Mutating a nanobody against a DUF4440 domain-containing protein

Target, a DUF4440 domain-containing protein from Bacteroidota: METPTKITPQQIEEQEAILLQAMQTSNVALLDKLIHPQLQFTIPTGQVVSKAMDLEGYRSGNMTIESMAPSEQQIQIIGESAVVTVKIDMKGVFLGQPFQGLFRFTRFWKLIDNQWQIVGGSSVQINA

Starting nanobody, numbered sequentially along its chain: EVQLVESGGGLVQAGGSLRLSCVASGILTDEDILAWYRQPPGNERDWVATIYGARIYYADSVKGRFTVSRDNAKNTLYLQMNSLEPEDTATYYCWDFEGDIWGQGTLVTVSS

Folding the sequences together gives this model.
């Protein structure tokens, strides 16, 4: 029943759900497994963050997420890569300041050594 | 109300094996994100493993020695622990992400 080389959207749905769980629990050890060392991610301010910067945000407590409610998830499988867009209603604390808002995330996943890793993406805040 | 009850802990010698069980009061499905955590004496809870659908992730300290499985017909999550080391001594908790529900824990003591 196993199809080791077949890539399906369900694999990415599972990766996305695990990612959100890891973010909401500040599970840095799990995030480290999900994120590629060469990550480039653009946050709503326009700053590009690396894997080290992203993980440090969770490790230090500078980024804590209280809730995430995803919707409108779209997954495009492109070879051994996937592009995800998803709308997330988020609430949390960043650098000691409470935030809440509606964000559109784009994430790029790549299959490397049979492990899906985030290699890039962006988030923008959208007006409700 | 969903409740989680861990069992199967006890005293075991280094190199031994134990299987922990976590029984849920509600129906478990492949859509539930479930995890094992452990709290060593005097320390914070550490993540051990997470299971969601076909995906299972393990902390580096237990990879290759511990195996998570789920029996949805019995509403039970399992943690098979092999090649136990004294550093594995902890209270083990199962956790349901969606409900943010923890069990009461089961103590595992690994003697040298």
């Amino acid at each position: 029943m196993e199809t080791p080389t077949k890539i399906t959207p369900q694999q990415i749905e599972e990766q996305e759900a695990i990612l959100l769980q890891a973010m909401q629990t500040s599970n840095v050890a799990l995030l480290d497994k999900l994120i590629h060392p060469q990550l480039q991610f653009t946050i709503p301010t326009g700053q590009v963050v690396s894997k080290a910067m992203d993980l440090e945000g969770y490790r230090s407590g500078n980024m804590t997420i209280e809730s995430m409610a995803p919707s409108e998830q779209q997954i495009q499988i492109i070879g051994e890569s996937a592009v995800v867009t998803v709308k997330i209603d988020m609430k949390g604390v960043f650098l000691g300041q409470p935030f809440q808002g509606l964000f559109r995330f784009t994430r790029f996943w790549k299959l490397i050594d049979n492990q899906w890793q985030i290699v890039g993406g962006s988030s923008v805040q959208i007006n409700a | 109300e969903v409740q989680l009850v861990e069992s199967g802990g006890g005293l075991v010698q280094a190199g031994g094996s134990l299987r922990l069980s976590c029984v849920a009061s509600g129906i478990l499905t492949d859509e539930d994100i479930l995890a094992w955590y452990r709290q060593p004496p005097g320390n914070e809870r550490d993540w051990v493993a997470t299971i969601y659908g076909a995906r299972i992730y393990y902390a580096d300290s237990v990879k290759g020695r511990f195996t998570v499985s789920r029996d949805n017909a019995k509403n039970t999550l399992y943690l098979q622990m092999n090649s136990l080391e004294p550093e594995d001594t902890a209270t083990y908790y199962c956790w349901d992400f969606e409900g943010d529900i923890w069990g009461q824990g089961t103590l595992v003591t690994v003697s040298s």

All structures and binding outcomes here are computed predictions, not laboratory measurements.

What do A54D and R55S do in the nanobody's CDR2? Ala54 makes a backbone hydrogen bond to target Glu14, while Arg55 forms a salt bridge with Glu14, hydrogen-bonds to Gln15 and lies against Gln11 and Ile18.

Result: The mutant is a better predicted binder and becomes the parent. Ser55 hydrogen-bonds to Glu14 and Gln15, including a backbone bond to Glu14. Asp54 keeps its backbone bond but brings negative charge near Glu14. Serine's short-range bonds may outweigh the lost salt bridge, though neither mutation is tested alone.

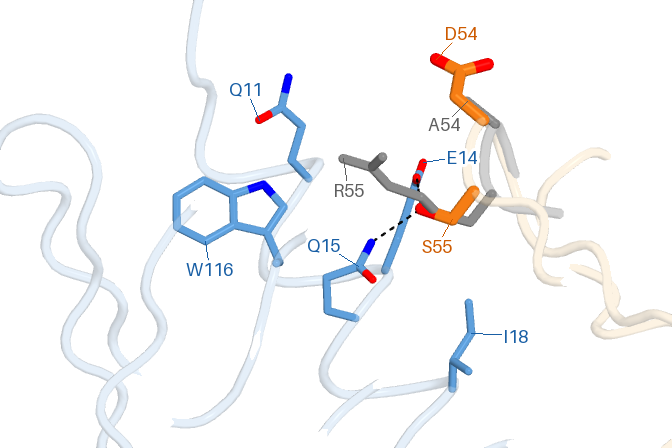
R55S and A54D by target Gln11, Glu14, Gln15 and Ile18, with old side chains gray, new ones orange and target residues blue. Dashes in these pictures mark polar contacts in a single prediction; the text counts only contacts that most of the models share.

How does the parent respond to S55A with W95K? Ser55 bonds to target Glu14 and Gln15, and Trp95 in CDR3 rests on Gln21 and Thr25.

Result: The predicted effect is strongly negative, and the complex cannot be modelled reliably. Losing either the serine hydroxyl or the broad tryptophan ring could be responsible.

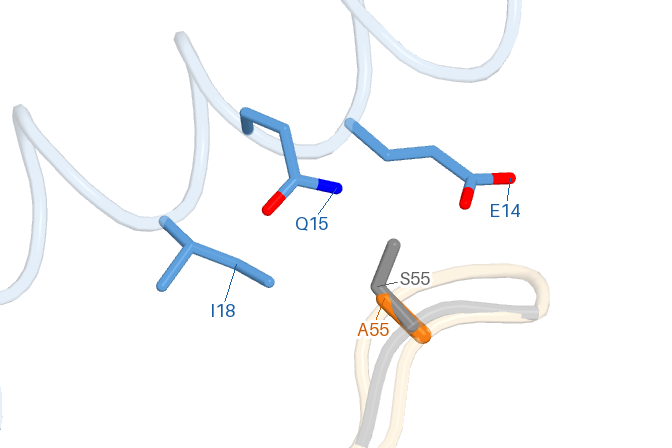
S55A overlaid on the parent's pose, near target Glu14, Gln15 and Ile18.

What follows from T50R and F97R? Thr50 in CDR2 only grazes target Leu30, whereas Phe97 in CDR3 sits against Gln21 and Gln24.

Result: This mutant is expected to be a much weaker binder, with no dependable placement on the target. Either long, charged arginine may be hard to accommodate.

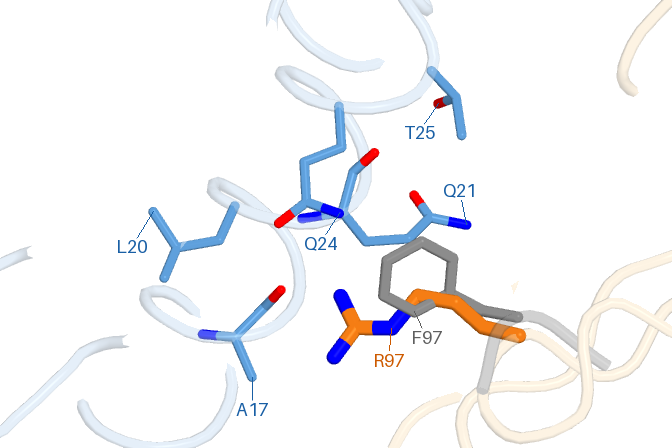
F97R overlaid on the parent's pose, near target Leu20, Gln21 and Gln24.

What happens with G53S and Y57W in CDR2? Gly53 brushes target Glu14. Tyr57 hydrogen-bonds to Gln15 and nestles against it, Ile18, Leu30, Lys33 and Leu34.

Result: The mutant is a far poorer predicted binder. Ser53 gains a hydrogen bond to Glu14, but Trp57 retains only Ile18 and Leu30. Nanobody Ile33 shifts from target Ala17 to Ile18, and Asp54 loses its backbone bond. The bulkier ring, lacking tyrosine's hydroxyl, is the likelier cause, although it is not isolated.

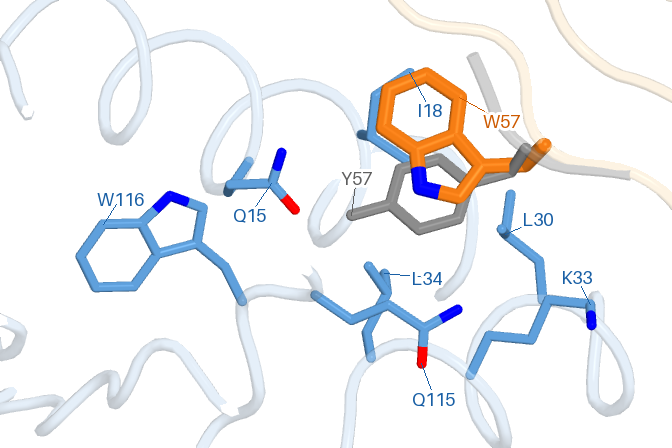
Y57W among target Gln15, Ile18, Leu30, Lys33 and Leu34.

What about G53R alone? With no side chain, Gly53 has only marginal contact with target Glu14.

Result: The predicted effect is positive, and this mutant becomes the parent. Arg53 forms a salt bridge with target Glu13 and leans on Glu14, while Asp54 gives up its backbone bond. A side chain long enough to reach this acidic stretch of helix probably adds useful contact.

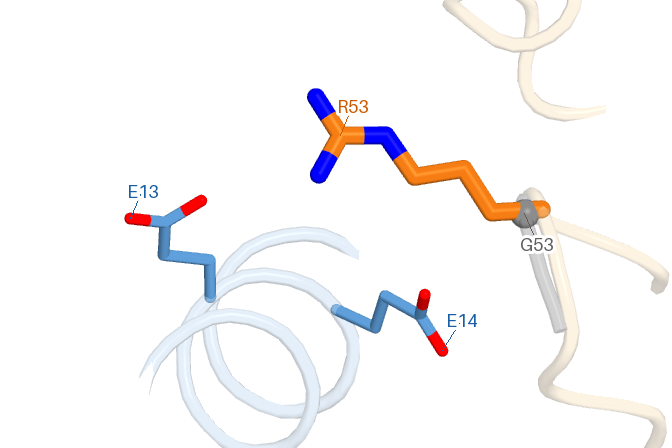
G53R beside target Glu13 and Glu14.

How does Y52N fare? Tyr52 in CDR2 covers target Glu14, Ala17 and Ile18.

Result: A much weaker binder is expected, and no convincing bound arrangement emerges. Small, polar asparagine probably cannot cover the nonpolar surface around Ile18.

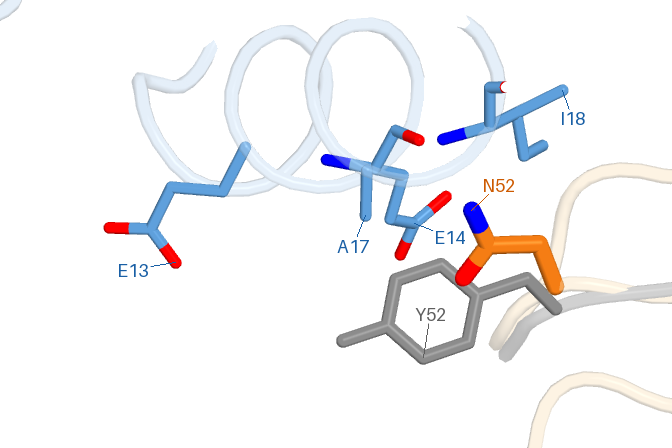
Y52N overlaid on the parent's pose, near target Glu14, Ala17 and Ile18.

What is the effect of I33A with D54Y? Ile33 in CDR1 contacts target Ala17 and Gln21, and Asp54 sits near the like-charged Glu14.

Result: Predicted binding is essentially unchanged, so the parent stays. Ala33 only skims Gln21, and Tyr54 only skims Glu14. Both side chains may be dispensable, or relief from charge repulsion may offset the lost packing.

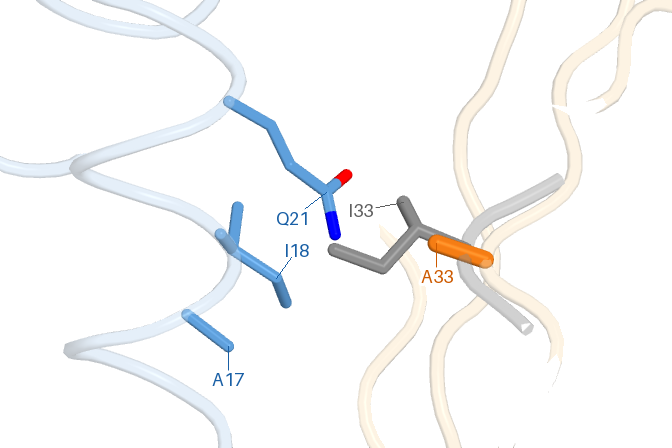
I33A near target Ala17, Ile18 and Gln21.

What does I33Y do? The parent's Ile33 fits against target Ala17 and Gln21.

Result: The mutant is a much poorer predicted binder, and its position on the target is uncertain. Since alanine was tolerated alongside D54Y, crowding by the ring seems likelier than a need for isoleucine.

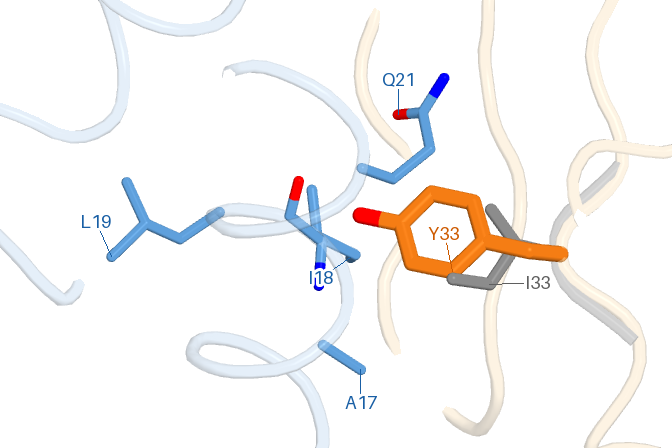
I33Y overlaid on the parent's pose, near target Ala17, Ile18 and Gln21.

What comes of A59Y together with F97R? Ala59 in CDR2 lightly contacts target Lys33, and Phe97 lies on Gln21 and Gln24.

Result: The predicted effect is sharply negative, with no trustworthy model of the complex. F97R has now accompanied two large losses, which casts suspicion on it, but the added bulk at 59 could also matter.

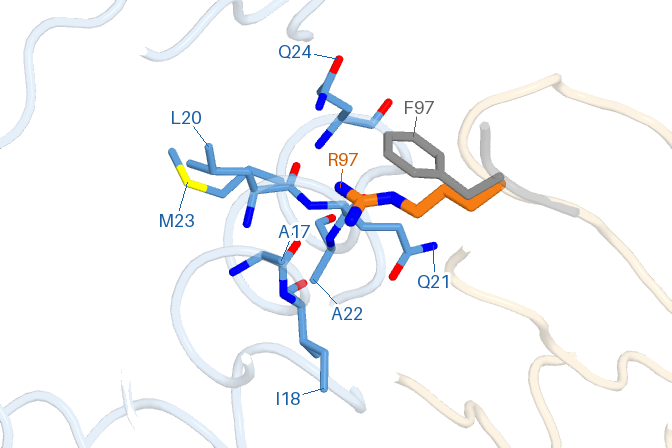
F97R overlaid on the parent's pose, near target Ala17, Leu20, Gln21 and Gln24.

How do the conservative mutations D54E and F97Y compare with the parent? Asp54 is close to target Glu14, and Phe97 meets Gln21 and Gln24.

Result: The mutant is expected to be a far weaker binder and cannot be placed with confidence. Glutamate might push its charge closer to Glu14, or the new hydroxyl at 97 might not fit.

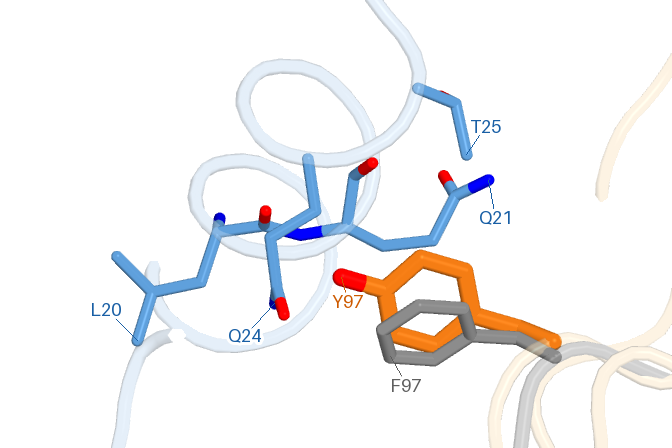
F97Y overlaid on the parent's pose, near target Gln21, Gln24 and Thr25.

What changes with S55D and F97W? Ser55 hydrogen-bonds to target Glu14 and Gln15, while Phe97 spans Gln21 and Gln24.

Result: This is a much poorer predicted binder. Asp55 keeps a bond to Gln15 and touches Ile18, but trades its bonds with Glu14 for a like-charge approach. Trp97 contacts Leu20 and Gln21, leaving Gln24. Arg53 adds a salt bridge to Glu14, and Asp54 is no longer near that residue. Repulsion at 55 and a changed fit at 97 are both plausible causes.

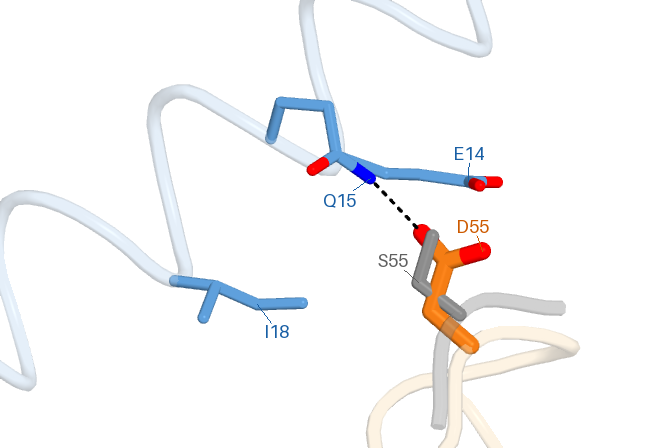
S55D beside target Glu14, Gln15 and Ile18.

What do Y57Q and F97Y do together? Tyr57 bonds to target Gln15 and contacts Ile18, Leu30, Lys33 and Leu34, and Phe97 rests on Gln21 and Gln24.

Result: The predicted effect is heavily negative, and no reliable complex is obtained. Glutamine can hydrogen-bond but probably cannot fill this largely hydrophobic patch as a ring does. F97Y may share the blame.

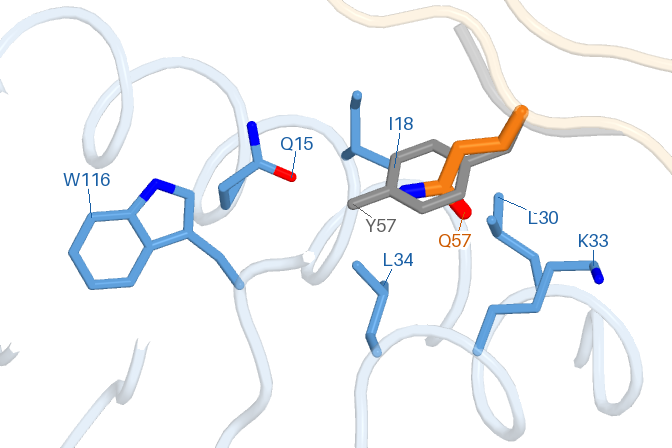
Y57Q overlaid on the parent's pose, among target Gln15, Ile18, Leu30, Lys33 and Leu34.

What happens with R53Y? Arg53 pairs with target Glu13 and lies along Glu14.

Result: The mutant is expected to bind about as well as the parent, which is retained. Tyr53 keeps the contact with Glu14 without any salt bridge. This suggests that covering Glu14 matters more here than positive charge.

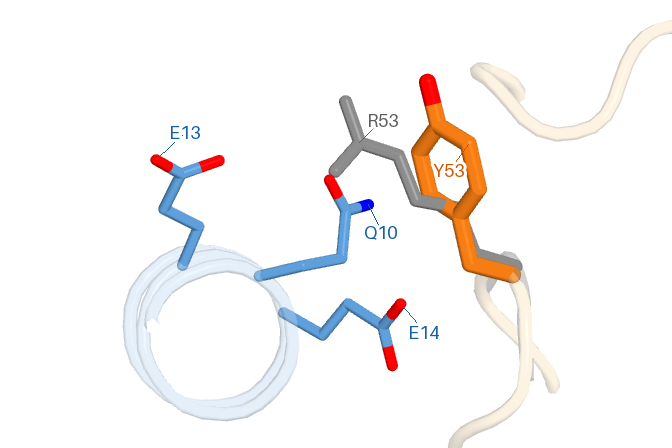
R53Y beside target Gln10, Glu13 and Glu14.

How do Y52L and D54G fare? Tyr52 contacts target Glu14, Ala17 and Ile18, and Asp54 holds its negative charge near Glu14.

Result: The predicted effect is neutral, and neither mutation is kept. Leu52 still meets Glu14 and Ile18, while Gly54 hardly reaches Glu14. Arg53 switches its salt bridge from Glu13 to Glu14, and Ser55 settles against Glu14. Given the loss with asparagine, position 52 seems to need hydrophobic bulk more than a ring, though D54G could mask a cost.

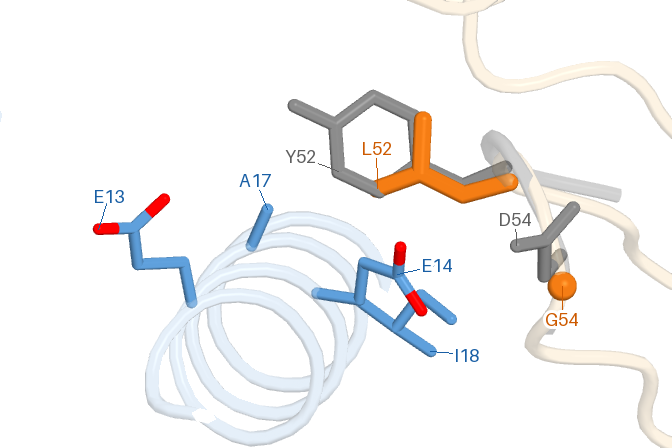
Y52L and D54G near target Glu13, Glu14, Ala17 and Ile18.

What results from S55G with F97M? Ser55 supplies hydrogen bonds to target Glu14 and Gln15, and Phe97 touches Gln21 and Gln24.

Result: The mutant is a far poorer predicted binder. Gly55 loses those bonds and merely brushes Glu14 and Ile18, while Met97 keeps only Gln21. Either thinned contact could explain the drop.

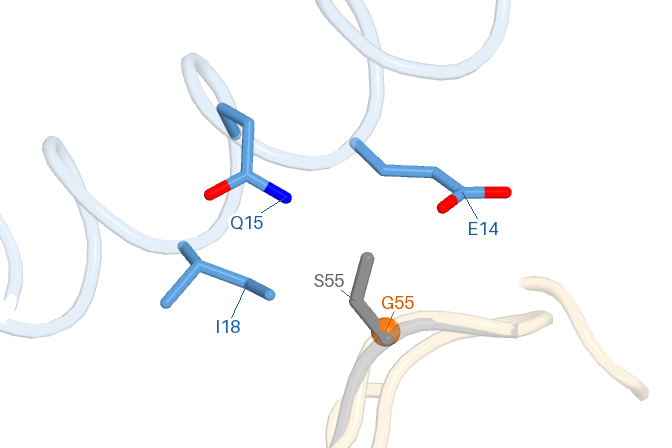
S55G near target Glu14, Gln15 and Ile18.

What does S55Y do by itself? Ser55 bonds to target Glu14 and Gln15, with a backbone bond to Glu14 as well.

Result: A much weaker binder is expected. Tyr55 hydrogen-bonds to Glu14 and presses on it and Ile18, but the backbone bond and the bond to Gln15 disappear. Arg53 swaps Glu13 for Glu14, and Asp54 is no longer close to Glu14. Serine's compact bonding geometry appears to matter more than simply having a hydroxyl.

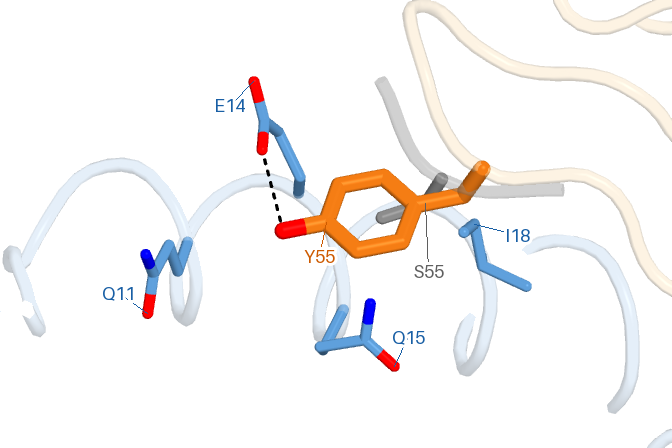
S55Y beside target Gln11, Glu14, Gln15 and Ile18.

The best design overall carries G53R, A54D and R55S, and is a far better predicted binder than the starting nanobody, with a confidently modelled interface.

Final nanobody: EVQLVESGGGLVQAGGSLRLSCVASGILTDEDILAWYRQPPGNERDWVATIYRDSIYYADSVKGRFTVSRDNAKNTLYLQMNSLEPEDTATYYCWDFEGDIWGQGTLVTVSS

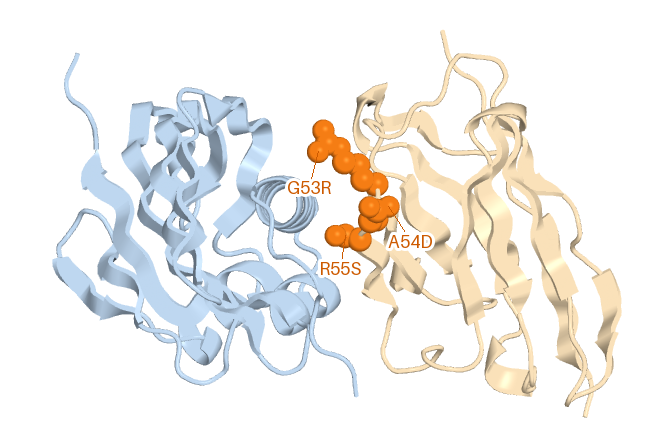
The final complex, with the target pale blue, the nanobody pale orange and side chains that differ from the start as orange spheres.

On this mostly helical target surface, the predictions favor a close-fitting CDR2. They favor serine at nanobody position 55 to bond with target Glu14 and Gln15, a large side chain such as arginine or tyrosine at 53 to cover Glu14, and tyrosine or leucine at 52 over Ile18. Position 54 accepts aspartate and, in paired mutations, tyrosine or glycine.

They also favor keeping nanobody Tyr57 against target Gln15, Ile18, Leu30, Lys33 and Leu34, and Trp95 and Phe97 around Gln21, although these were changed only in pairs. Every mutant that replaces Phe97 is a much poorer predicted binder. Nanobody Trp47 contacts target Asn27, Ala29, Leu30 and Lys33, and Lys33 also bonds to the Tyr58 backbone and pairs with Asp60, but those nanobody positions are untested.

The clearest things to avoid, by these predictions, are a bulky ring at 33 or 55 and a small polar side chain at 52.